A surface that mixes charged and oily side chains poses a chemical problem. Covering the oily parts releases water favourably, but covering a charge is costly unless something replaces the water around it. The target here, an ABM domain-containing protein from Halobacteria, offers such a surface, with glutamates and a lysine scattered among hydrophobic residues on its helices, strands and loops.

Target sequence: MIVIHSEVPISDESKPEASKILKDMALKSREEPGVIDYRVTFDIETPVTARIIEQYDDWDAVKSHESSSHLESFQQAIEPHMSAEPTLYQYEVTEKIEAEGP

Starting binder, an 89-residue minibinder: MTEEERRRYRRALREAVERLEALKRGEGESAREVAGAILRRLAEATPEEARRRLFWLRRFIFVVLGAPDVPVSEAEIDRALRLARRALQ

Here is the predicted structure of the unmutated complex.
Amino acid sequence: MIVIHSEVPISDESKPEASKILKDMALKSREEPGVIDYRVTFDIETPVTARIIEQYDDWDAVKSHESSSHLESFQQAIEPHMSAEPTLYQYEVTEKIEAEGP
Amino acid sequence: MTEEERRRYRRALREAVERLEALKRGEGESAREVAGAILRRLAEATPEEARRRLFWLRRFIFVVLGAPDVPVSEAEIDRALRLARRALQ
């Protein structure tokens, strides 16, 4: 399992529009084969940062996502709303375990 | 951004294109080595105000070309070439 984790600084004034763009991207990405999950949140603290958590079955799923037309559309749409350079982390994960409740 | 800064990062992008073309021809280094070389050179040459615009090229190179133990297809090299050439326009 592959996890990609992005930190995307967003200008404060762009948060409403960036939210729409990010929501559309997440919805489309979760329909892709091999995408386990695709979630976007905003940090509670300032400055405004969108946190994107992407979970894939394998590297083939990652590469398919990187070639998608909705990713290309998203990249063009979000760029004016970014306030600084994003940061990206990659995790190769042995196992995802959902813990049982108390 | 100064004209000198612009020339420097454009030269780094042209070097990236040359490395990707050589990779496509099966010449020299592995895809992972090529990806590392391109990313290091762009980090050195790209002024802060241009770095945001090159993020998607750098992401593709890092995630796709730099992927461990996964072969890189000609189509993936071609996409990296298109991104780099578009950044040069």

All structures and outcomes here are computed predictions, plausible but never checked by measurement. Each step makes substitutions in the best design so far and is compared with it. The binder positions discussed lie in its third helix (51 to 64), the following loop (67 to 72) and its fourth helix (76 to 86).

## Step 1: positions 51, 58, 76

Q: Is predicted binding increased, decreased or unchanged by arginine 51 to serine, arginine 58 to isoleucine and glutamate 76 to serine?

A: Greatly decreased. In the starting binder, Arg51 rests against target Glu85, Arg58 forms a salt bridge with it, and Glu76 pairs with target Lys63. The variant cannot be placed reliably, perhaps because both salt bridges go at once.

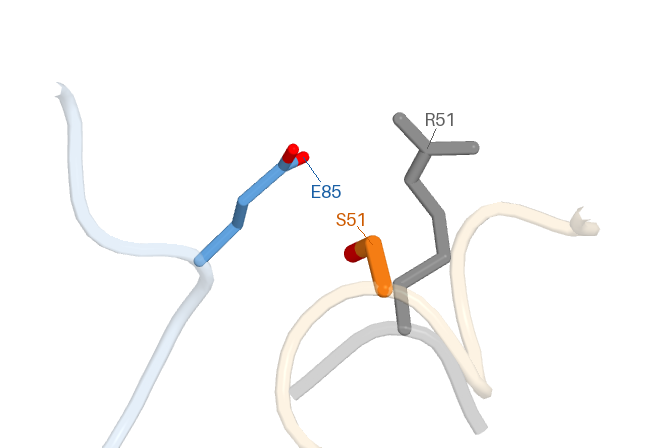
Arginine 51 to serine beside target Glu85, with the old side chain gray, the new one orange and target residues blue. The close-ups each come from a single predicted structure, whose polar contacts are dashed; the discussion ignores those that don't recur across predictions.

## Step 2: positions 59, 76, 79

Q: Do arginine 59 to phenylalanine, glutamate 76 to leucine and arginine 79 to methionine weaken binding?

A: Yes, they are predicted to. Binder Arg59 bridges target Glu54 and Glu66, hydrogen-bonds to Ser6 and lies against Leu88, while binder Arg79 only grazes the target. No dependable pose emerges, but hydrophobic replacements at 59 and 76 presumably leave target charges unpartnered.

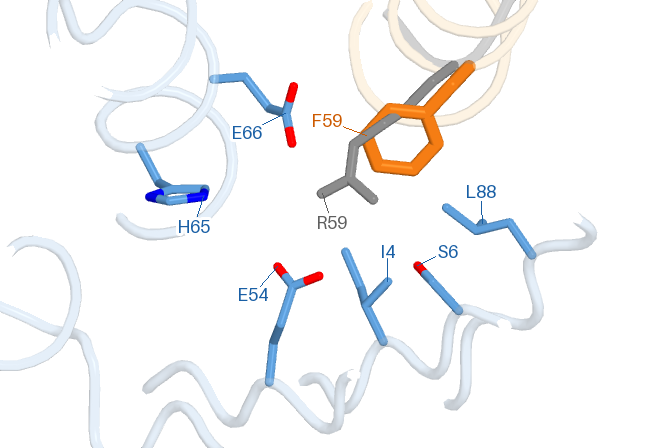
Arginine 59 to phenylalanine near target Ser6, Glu54, Glu66 and Leu88.

## Step 3: positions 58, 79, 83

Q: Would you expect arginine 58 to lysine, arginine 79 to glutamine and leucine 83 to lysine to destabilise the complex?

A: No, the model suggests it is stabilised. Lys58 keeps the salt bridge to target Glu85. Gln79 hydrogen-bonds to target Ser67 and the Glu66 backbone, and Lys83 brushes target Gln75, where leucine made no lasting contact. The new bonds may explain the gain, although binder Arg59 loses its bond to Ser6. All three substitutions carry forward.

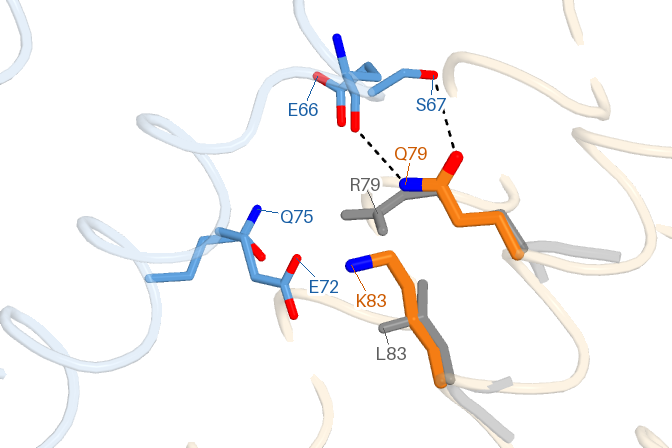
Arginine 79 to glutamine and leucine 83 to lysine near target Glu66, Ser67 and Gln75.

## Step 4: positions 52, 55, 62

Q: Classify the predicted effect on binding of arginine 52 to histidine, phenylalanine 55 to tyrosine and phenylalanine 62 to serine.

A: Decreased. His52 keeps target Ala84 but loses Met82 and Ser83. Tyr55 and Ser62 both leave target Leu88, which the phenylalanines covered. Ser62 gains a hydrogen bond to target Gln90, apparently too little to repay the lost hydrophobic packing.

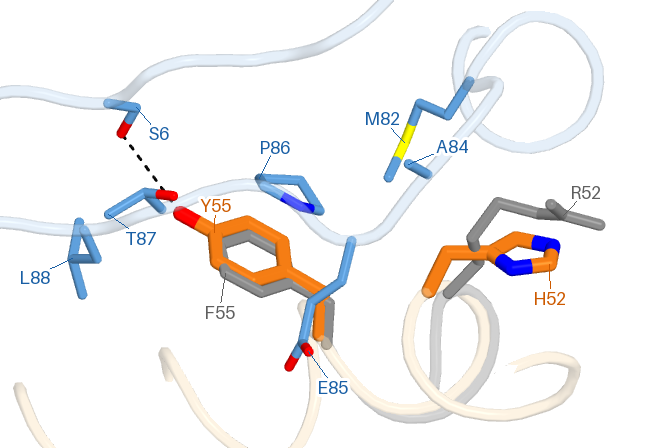
Arginine 52 to histidine and phenylalanine 55 to tyrosine near target Met82, Ala84, Pro86 and Leu88.

## Step 5: positions 63, 83, 86

Q: Do valine 63 to threonine, lysine 83 to valine and arginine 86 to asparagine weaken binding?

A: Yes, in the model they do. Threonine resembles valine in shape but is more polar, and it loses target Ile4. Val83 drops the faint contact with target Gln75, and Asn86 gives up the salt bridge to target Glu72. Any of these could contribute.

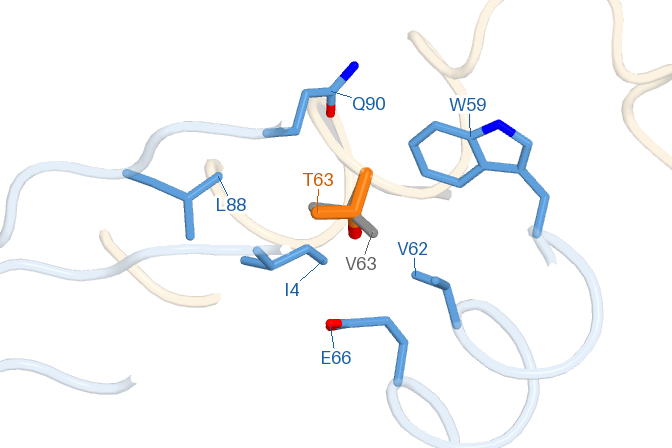
Valine 63 to threonine near target Ile4 and Glu66.

## Step 6: positions 59, 60, 72

Q: Would you expect arginine 59 to lysine, phenylalanine 60 to valine and valine 72 to isoleucine to destabilise the complex?

A: Yes, it is predicted to be strongly destabilised. Lys59 keeps both salt bridges, and Ile72 skims target Lys63 as valine did. However, Val60 hardly reaches target Glu66, binder Val63 loses that residue too, and binder Gln79 loses its bond to Ser67. Preserving charge is apparently insufficient when the surrounding packing loosens.

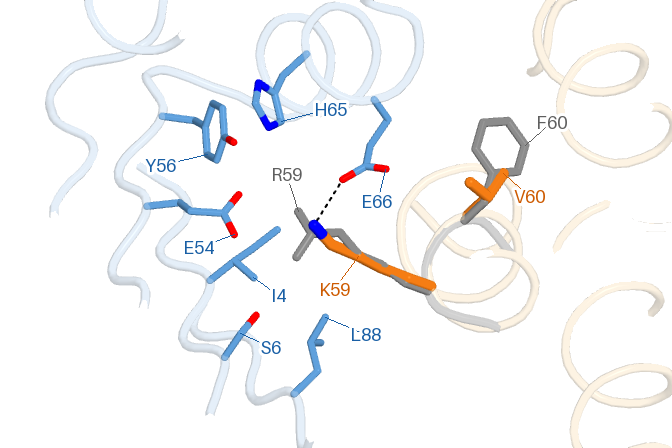
Arginine 59 to lysine and phenylalanine 60 to valine near target Glu54, Glu66 and Leu88.

## Step 7: positions 52, 70

Q: Is predicted binding increased, decreased or unchanged by arginine 52 to valine and valine 70 to leucine?

A: Increased. Val52 gives up target Ser83 but keeps Met82 and Ala84, nonpolar neighbours that plausibly suit it. Leu70 stays on target Trp59 while leaving Lys63, and binder Phe55 gains contact with target Glu85. Both substitutions are kept.

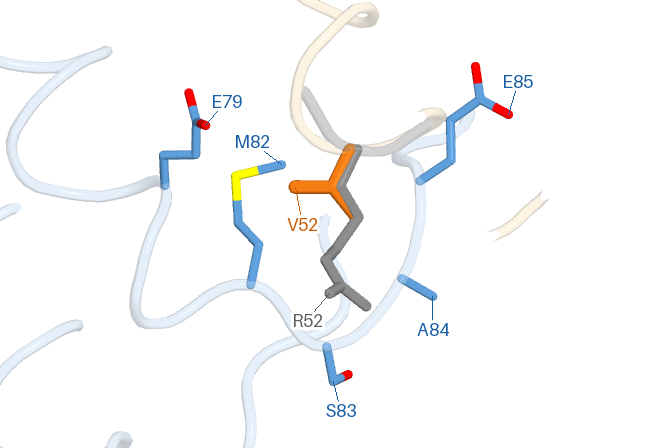
Arginine 52 to valine beside target Met82, Ser83 and Ala84.

## Step 8: positions 59, 76

Q: Do arginine 59 to asparagine and glutamate 76 to arginine weaken binding?

A: Yes, predicted binding falls sharply. Asn59 offers a hydrogen bond to target Glu66 in place of the salt bridges. Arg76 bonds to target Ser64 but puts positive charge beside Lys63, probably turning attraction into repulsion. Packing on target Ile4, Trp59 and Leu88 also thins.

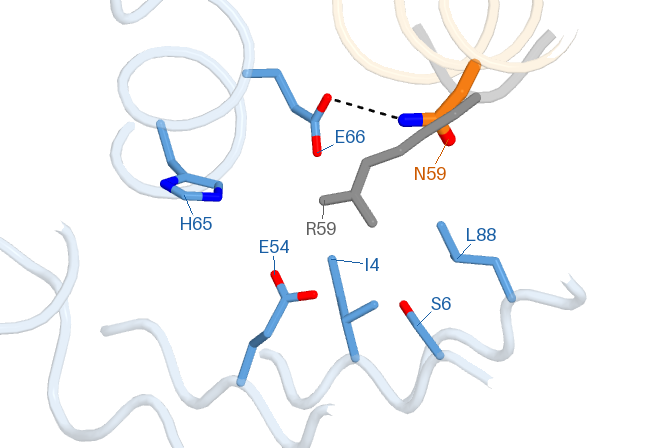
Arginine 59 to asparagine near target Glu54 and Glu66.

## Step 9: positions 54, 63, 79

Q: Would you expect leucine 54 to valine, valine 63 to leucine and glutamine 79 to leucine to destabilise the complex?

A: No, it is predicted to be more stable. Position 54 has no lasting target contact either way. The longer Leu63 trades target Ile4 for Trp59 and Val62 while keeping Glu66, perhaps a better hydrophobic fit. Leu79 rests on target Ser67, so glutamine's hydrogen bonds appear dispensable. Binder Arg59 also regains Ser6. All three substitutions carry forward.

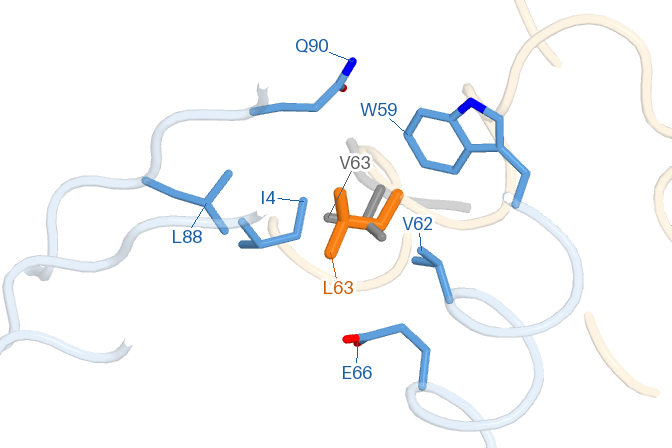
Valine 63 to leucine among target Ile4, Trp59, Val62 and Glu66.

## Step 10: positions 56, 67

Q: Classify the predicted effect on binding of tryptophan 56 to phenylalanine and alanine 67 to proline.

A: Essentially unchanged. Phe56 keeps target Gln75 and Met82 and adds Ile78, while Pro67 sits on target Trp59 as alanine did. Binder Pro68 loses Trp59 and binder Arg59 loses Ser6, so gains and losses may cancel. Neither substitution is kept.

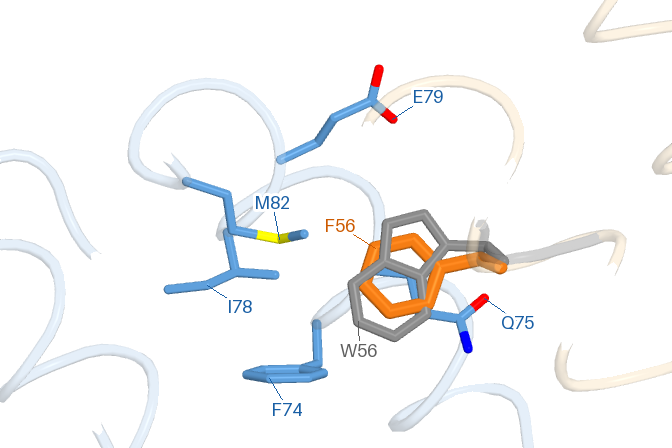
Tryptophan 56 to phenylalanine near target Gln75, Ile78 and Met82.

## Step 11: positions 52, 60

Q: Do valine 52 to arginine and phenylalanine 60 to lysine weaken binding?

A: Yes, they are predicted to. Arg52 adds a hydrogen bond to the target's Met82 backbone, and Lys60 replaces ring packing on target Glu66 with a salt bridge and a backbone bond. Meanwhile binder Phe55 and Val64 lose target Glu85 and Lys63, respectively. The new polar bonds may not repay lost packing and the cost of shedding water.

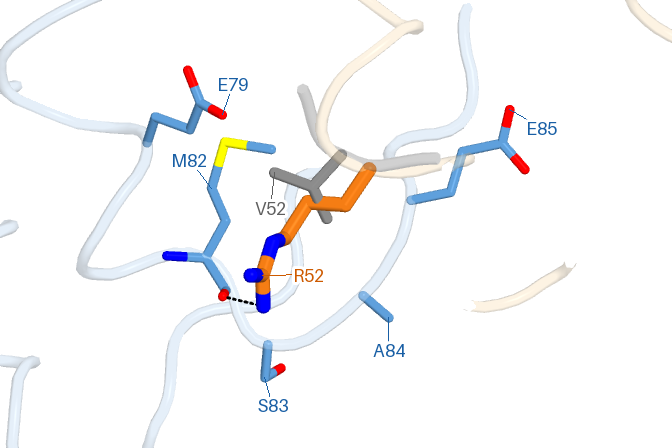
Valine 52 to arginine beside target Met82 and Ala84.

## Step 12: positions 52, 55, 59

Q: Would you expect valine 52 to alanine, phenylalanine 55 to leucine and arginine 59 to proline to destabilise the complex?

A: Yes, severely so in the model, which finds no trustworthy arrangement. The smaller side chains probably cover less of the target's Met82 to Leu88 stretch. Proline cannot form the salt bridges of Arg59 and tends to break helices.

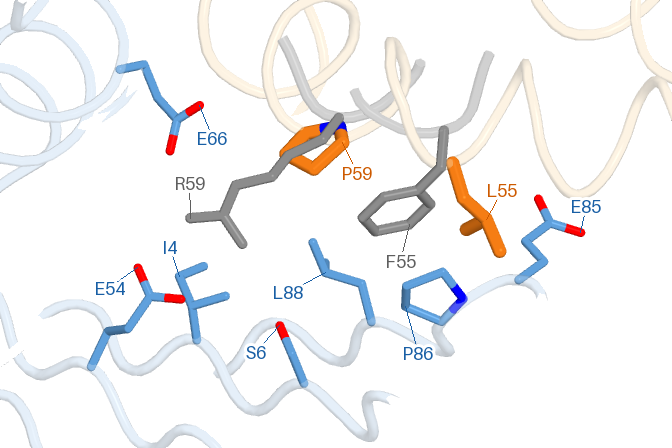
Arginine 59 to proline and phenylalanine 55 to leucine, overlaid on the earlier design's pose near target Glu54, Glu66, Pro86 and Leu88.

## Step 13: positions 55, 59, 64

Q: Is predicted binding increased, decreased or unchanged by phenylalanine 55 to leucine, arginine 59 to glutamate and valine 64 to phenylalanine?

A: Greatly decreased. The placement is uncertain, so the new contacts are unknown. Glu59 would likely be repelled by target Glu54 and Glu66. Leu55 removes a ring from target Pro86 and Leu88, and Phe64 might crowd target Lys63 and Glu66, where valine sat.

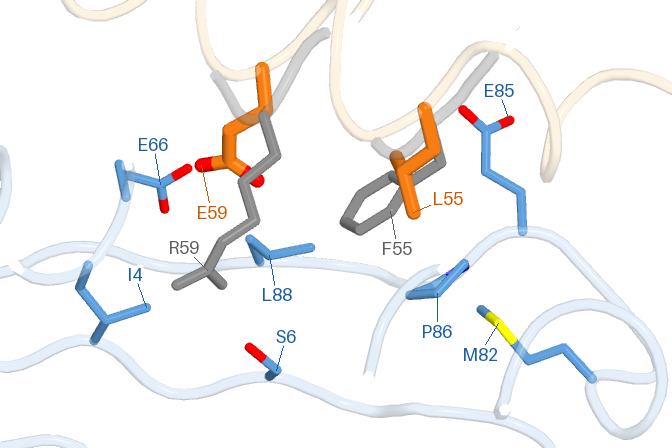
Arginine 59 to glutamate and phenylalanine 55 to leucine near target Glu66, Pro86 and Leu88.

## Step 14: positions 52, 59, 63

Q: Do valine 52 to leucine, arginine 59 to methionine and leucine 63 to isoleucine weaken binding?

A: Yes, the predicted loss is large. Met59 still touches target Leu88 but makes none of arginine's polar bonds. Leu52 loses target Ala84, and Ile63 loses target Trp59 and Val62, suggesting that shape matters as well as hydrophobicity. Binder Phe55 and Phe62 also slip off Leu88.

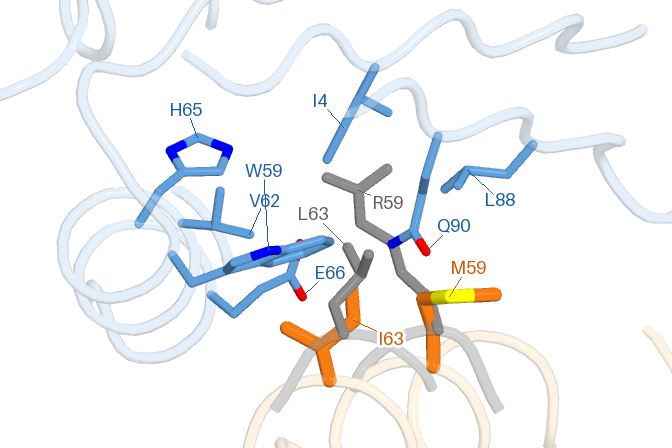
Leucine 63 to isoleucine and arginine 59 to methionine near target Trp59, Val62, Glu66 and Leu88.

## Step 15: positions 52, 60, 79

Q: Would you expect valine 52 to alanine, phenylalanine 60 to leucine and leucine 79 to glutamate to destabilise the complex?

A: Yes, the model predicts a much less stable complex. Ala52 loses target Ala84, and Leu60 scarcely reaches target Glu66. Glu79 exchanges packing on target Ser67 for a negative charge near Glu72, likely adding repulsion to the poorer fit.

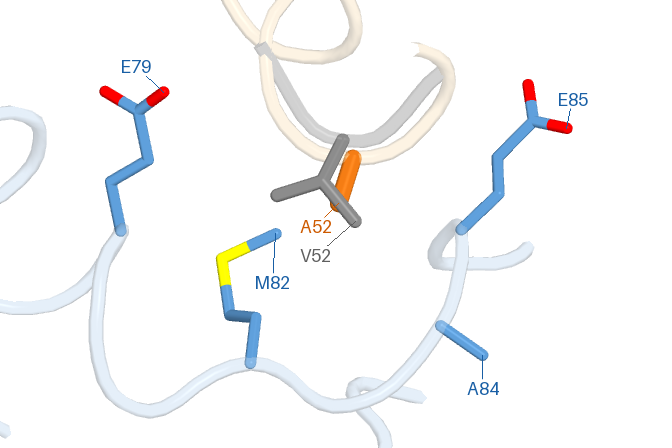
Valine 52 to alanine beside target Met82 and Ala84.

## Step 16: positions 64, 70, 82

Q: Classify the predicted effect on binding of valine 64 to glutamate, leucine 70 to isoleucine and arginine 82 to glutamine.

A: Greatly decreased. Glu64 keeps valine's contacts with target Lys63 and Glu66, but brings acid next to acid without forming a salt bridge to the lysine. Ile70 stays on target Trp59, swapping Asp60 for Lys63. Gln82 loses the salt bridge to target Glu72. The charge changes are plausible causes.

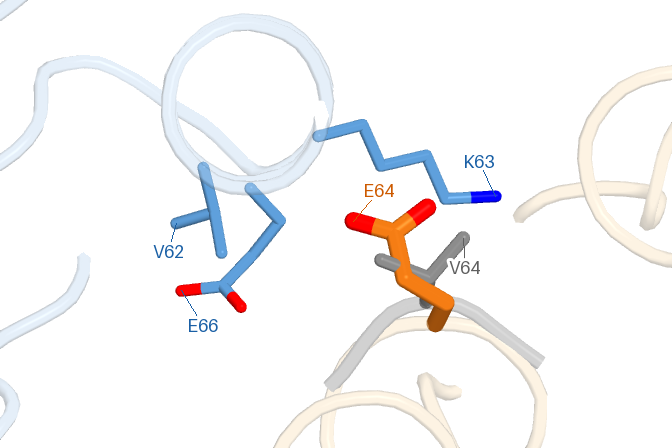
Valine 64 to glutamate beside target Lys63 and Glu66.

## Step 17: positions 55, 63, 71

Q: Do phenylalanine 55 to tyrosine, leucine 63 to lysine and proline 71 to aspartate weaken binding?

A: Yes, predicted binding is far weaker. Lys63 of the binder adds target Ile4 and Leu88 and a hydrogen bond to Gln90, but burying its charge among oily residues is probably costly. Tyr55 retains only target Pro86, and binder Phe62 leaves Leu88. Asp71 preserves the backbone bond to the target's Lys63.

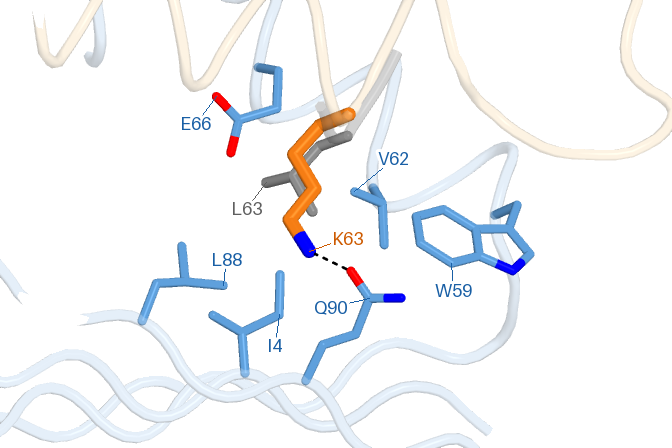
Leucine 63 to lysine among target Ile4, Trp59, Val62, Leu88 and Gln90.

## Step 18: positions 58, 76, 82

Q: Would you expect lysine 58 to histidine, glutamate 76 to glutamine and arginine 82 to tyrosine to destabilise the complex?

A: Yes, it is predicted to be much less stable. His58 loses target Glu85, Gln76 only brushes target Lys63, and Tyr82 merely leans on target Glu72. Each position gives up a salt bridge, and a new one from binder Arg51 to Glu85 apparently cannot compensate.

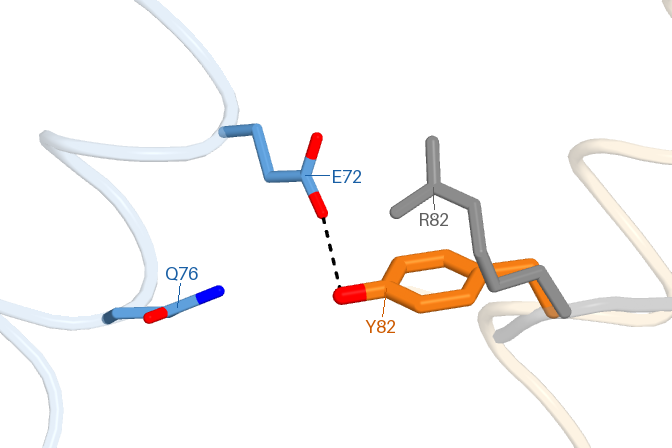
Arginine 82 to tyrosine near target Glu72 and Gln76.

## What this target wants

The best design overall comes from step 9. It carries Val52, Val54, Lys58, Leu63, Leu70, Leu79 and Lys83, has a confidently modelled interface, and is predicted to bind far better than the start.

Final binder: MTEEERRRYRRALREAVERLEALKRGEGESAREVAGAILRRLAEATPEEARVRVFWLKRFIFLVLGAPDLPVSEAEIDLALRKARRALQ

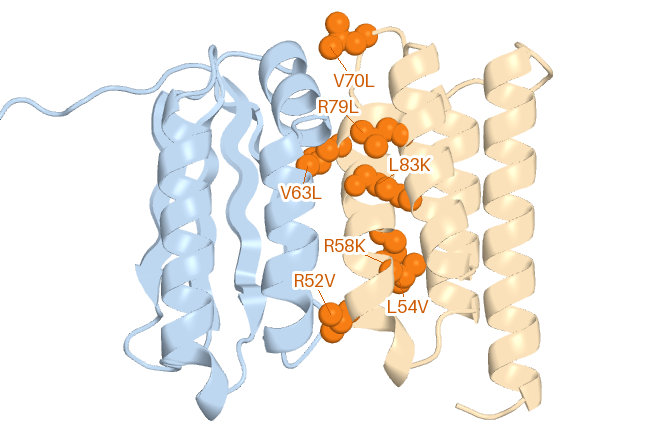
The final complex, with the target pale blue, the binder pale orange and side chains that differ from the start as orange spheres.

Because substitutions always come in groups, single-position preferences remain inferences. The predictions favour matched charges: binder Arg59 between target Glu54 and Glu66, lysine or arginine at 58 facing Glu85, Arg82 and Arg86 facing Glu72, and Glu76 facing Lys63. Every variant that replaces Arg59 or Glu76 fares worse.

They also favour well-fitted nonpolar side chains. Binder Phe55 and Phe62 cover target Leu88, Phe60 and Val64 lie against Glu66, Val52 meets Met82 and Ala84, and Leu63 and Leu70 meet Trp59. Position 56 appears to accept tryptophan or phenylalanine.

The predictions argue against placing like charges together, burying a charge at binder position 63, replacing the phenylalanines at 55, 60 and 62, and trading close packing for extra polar bonds.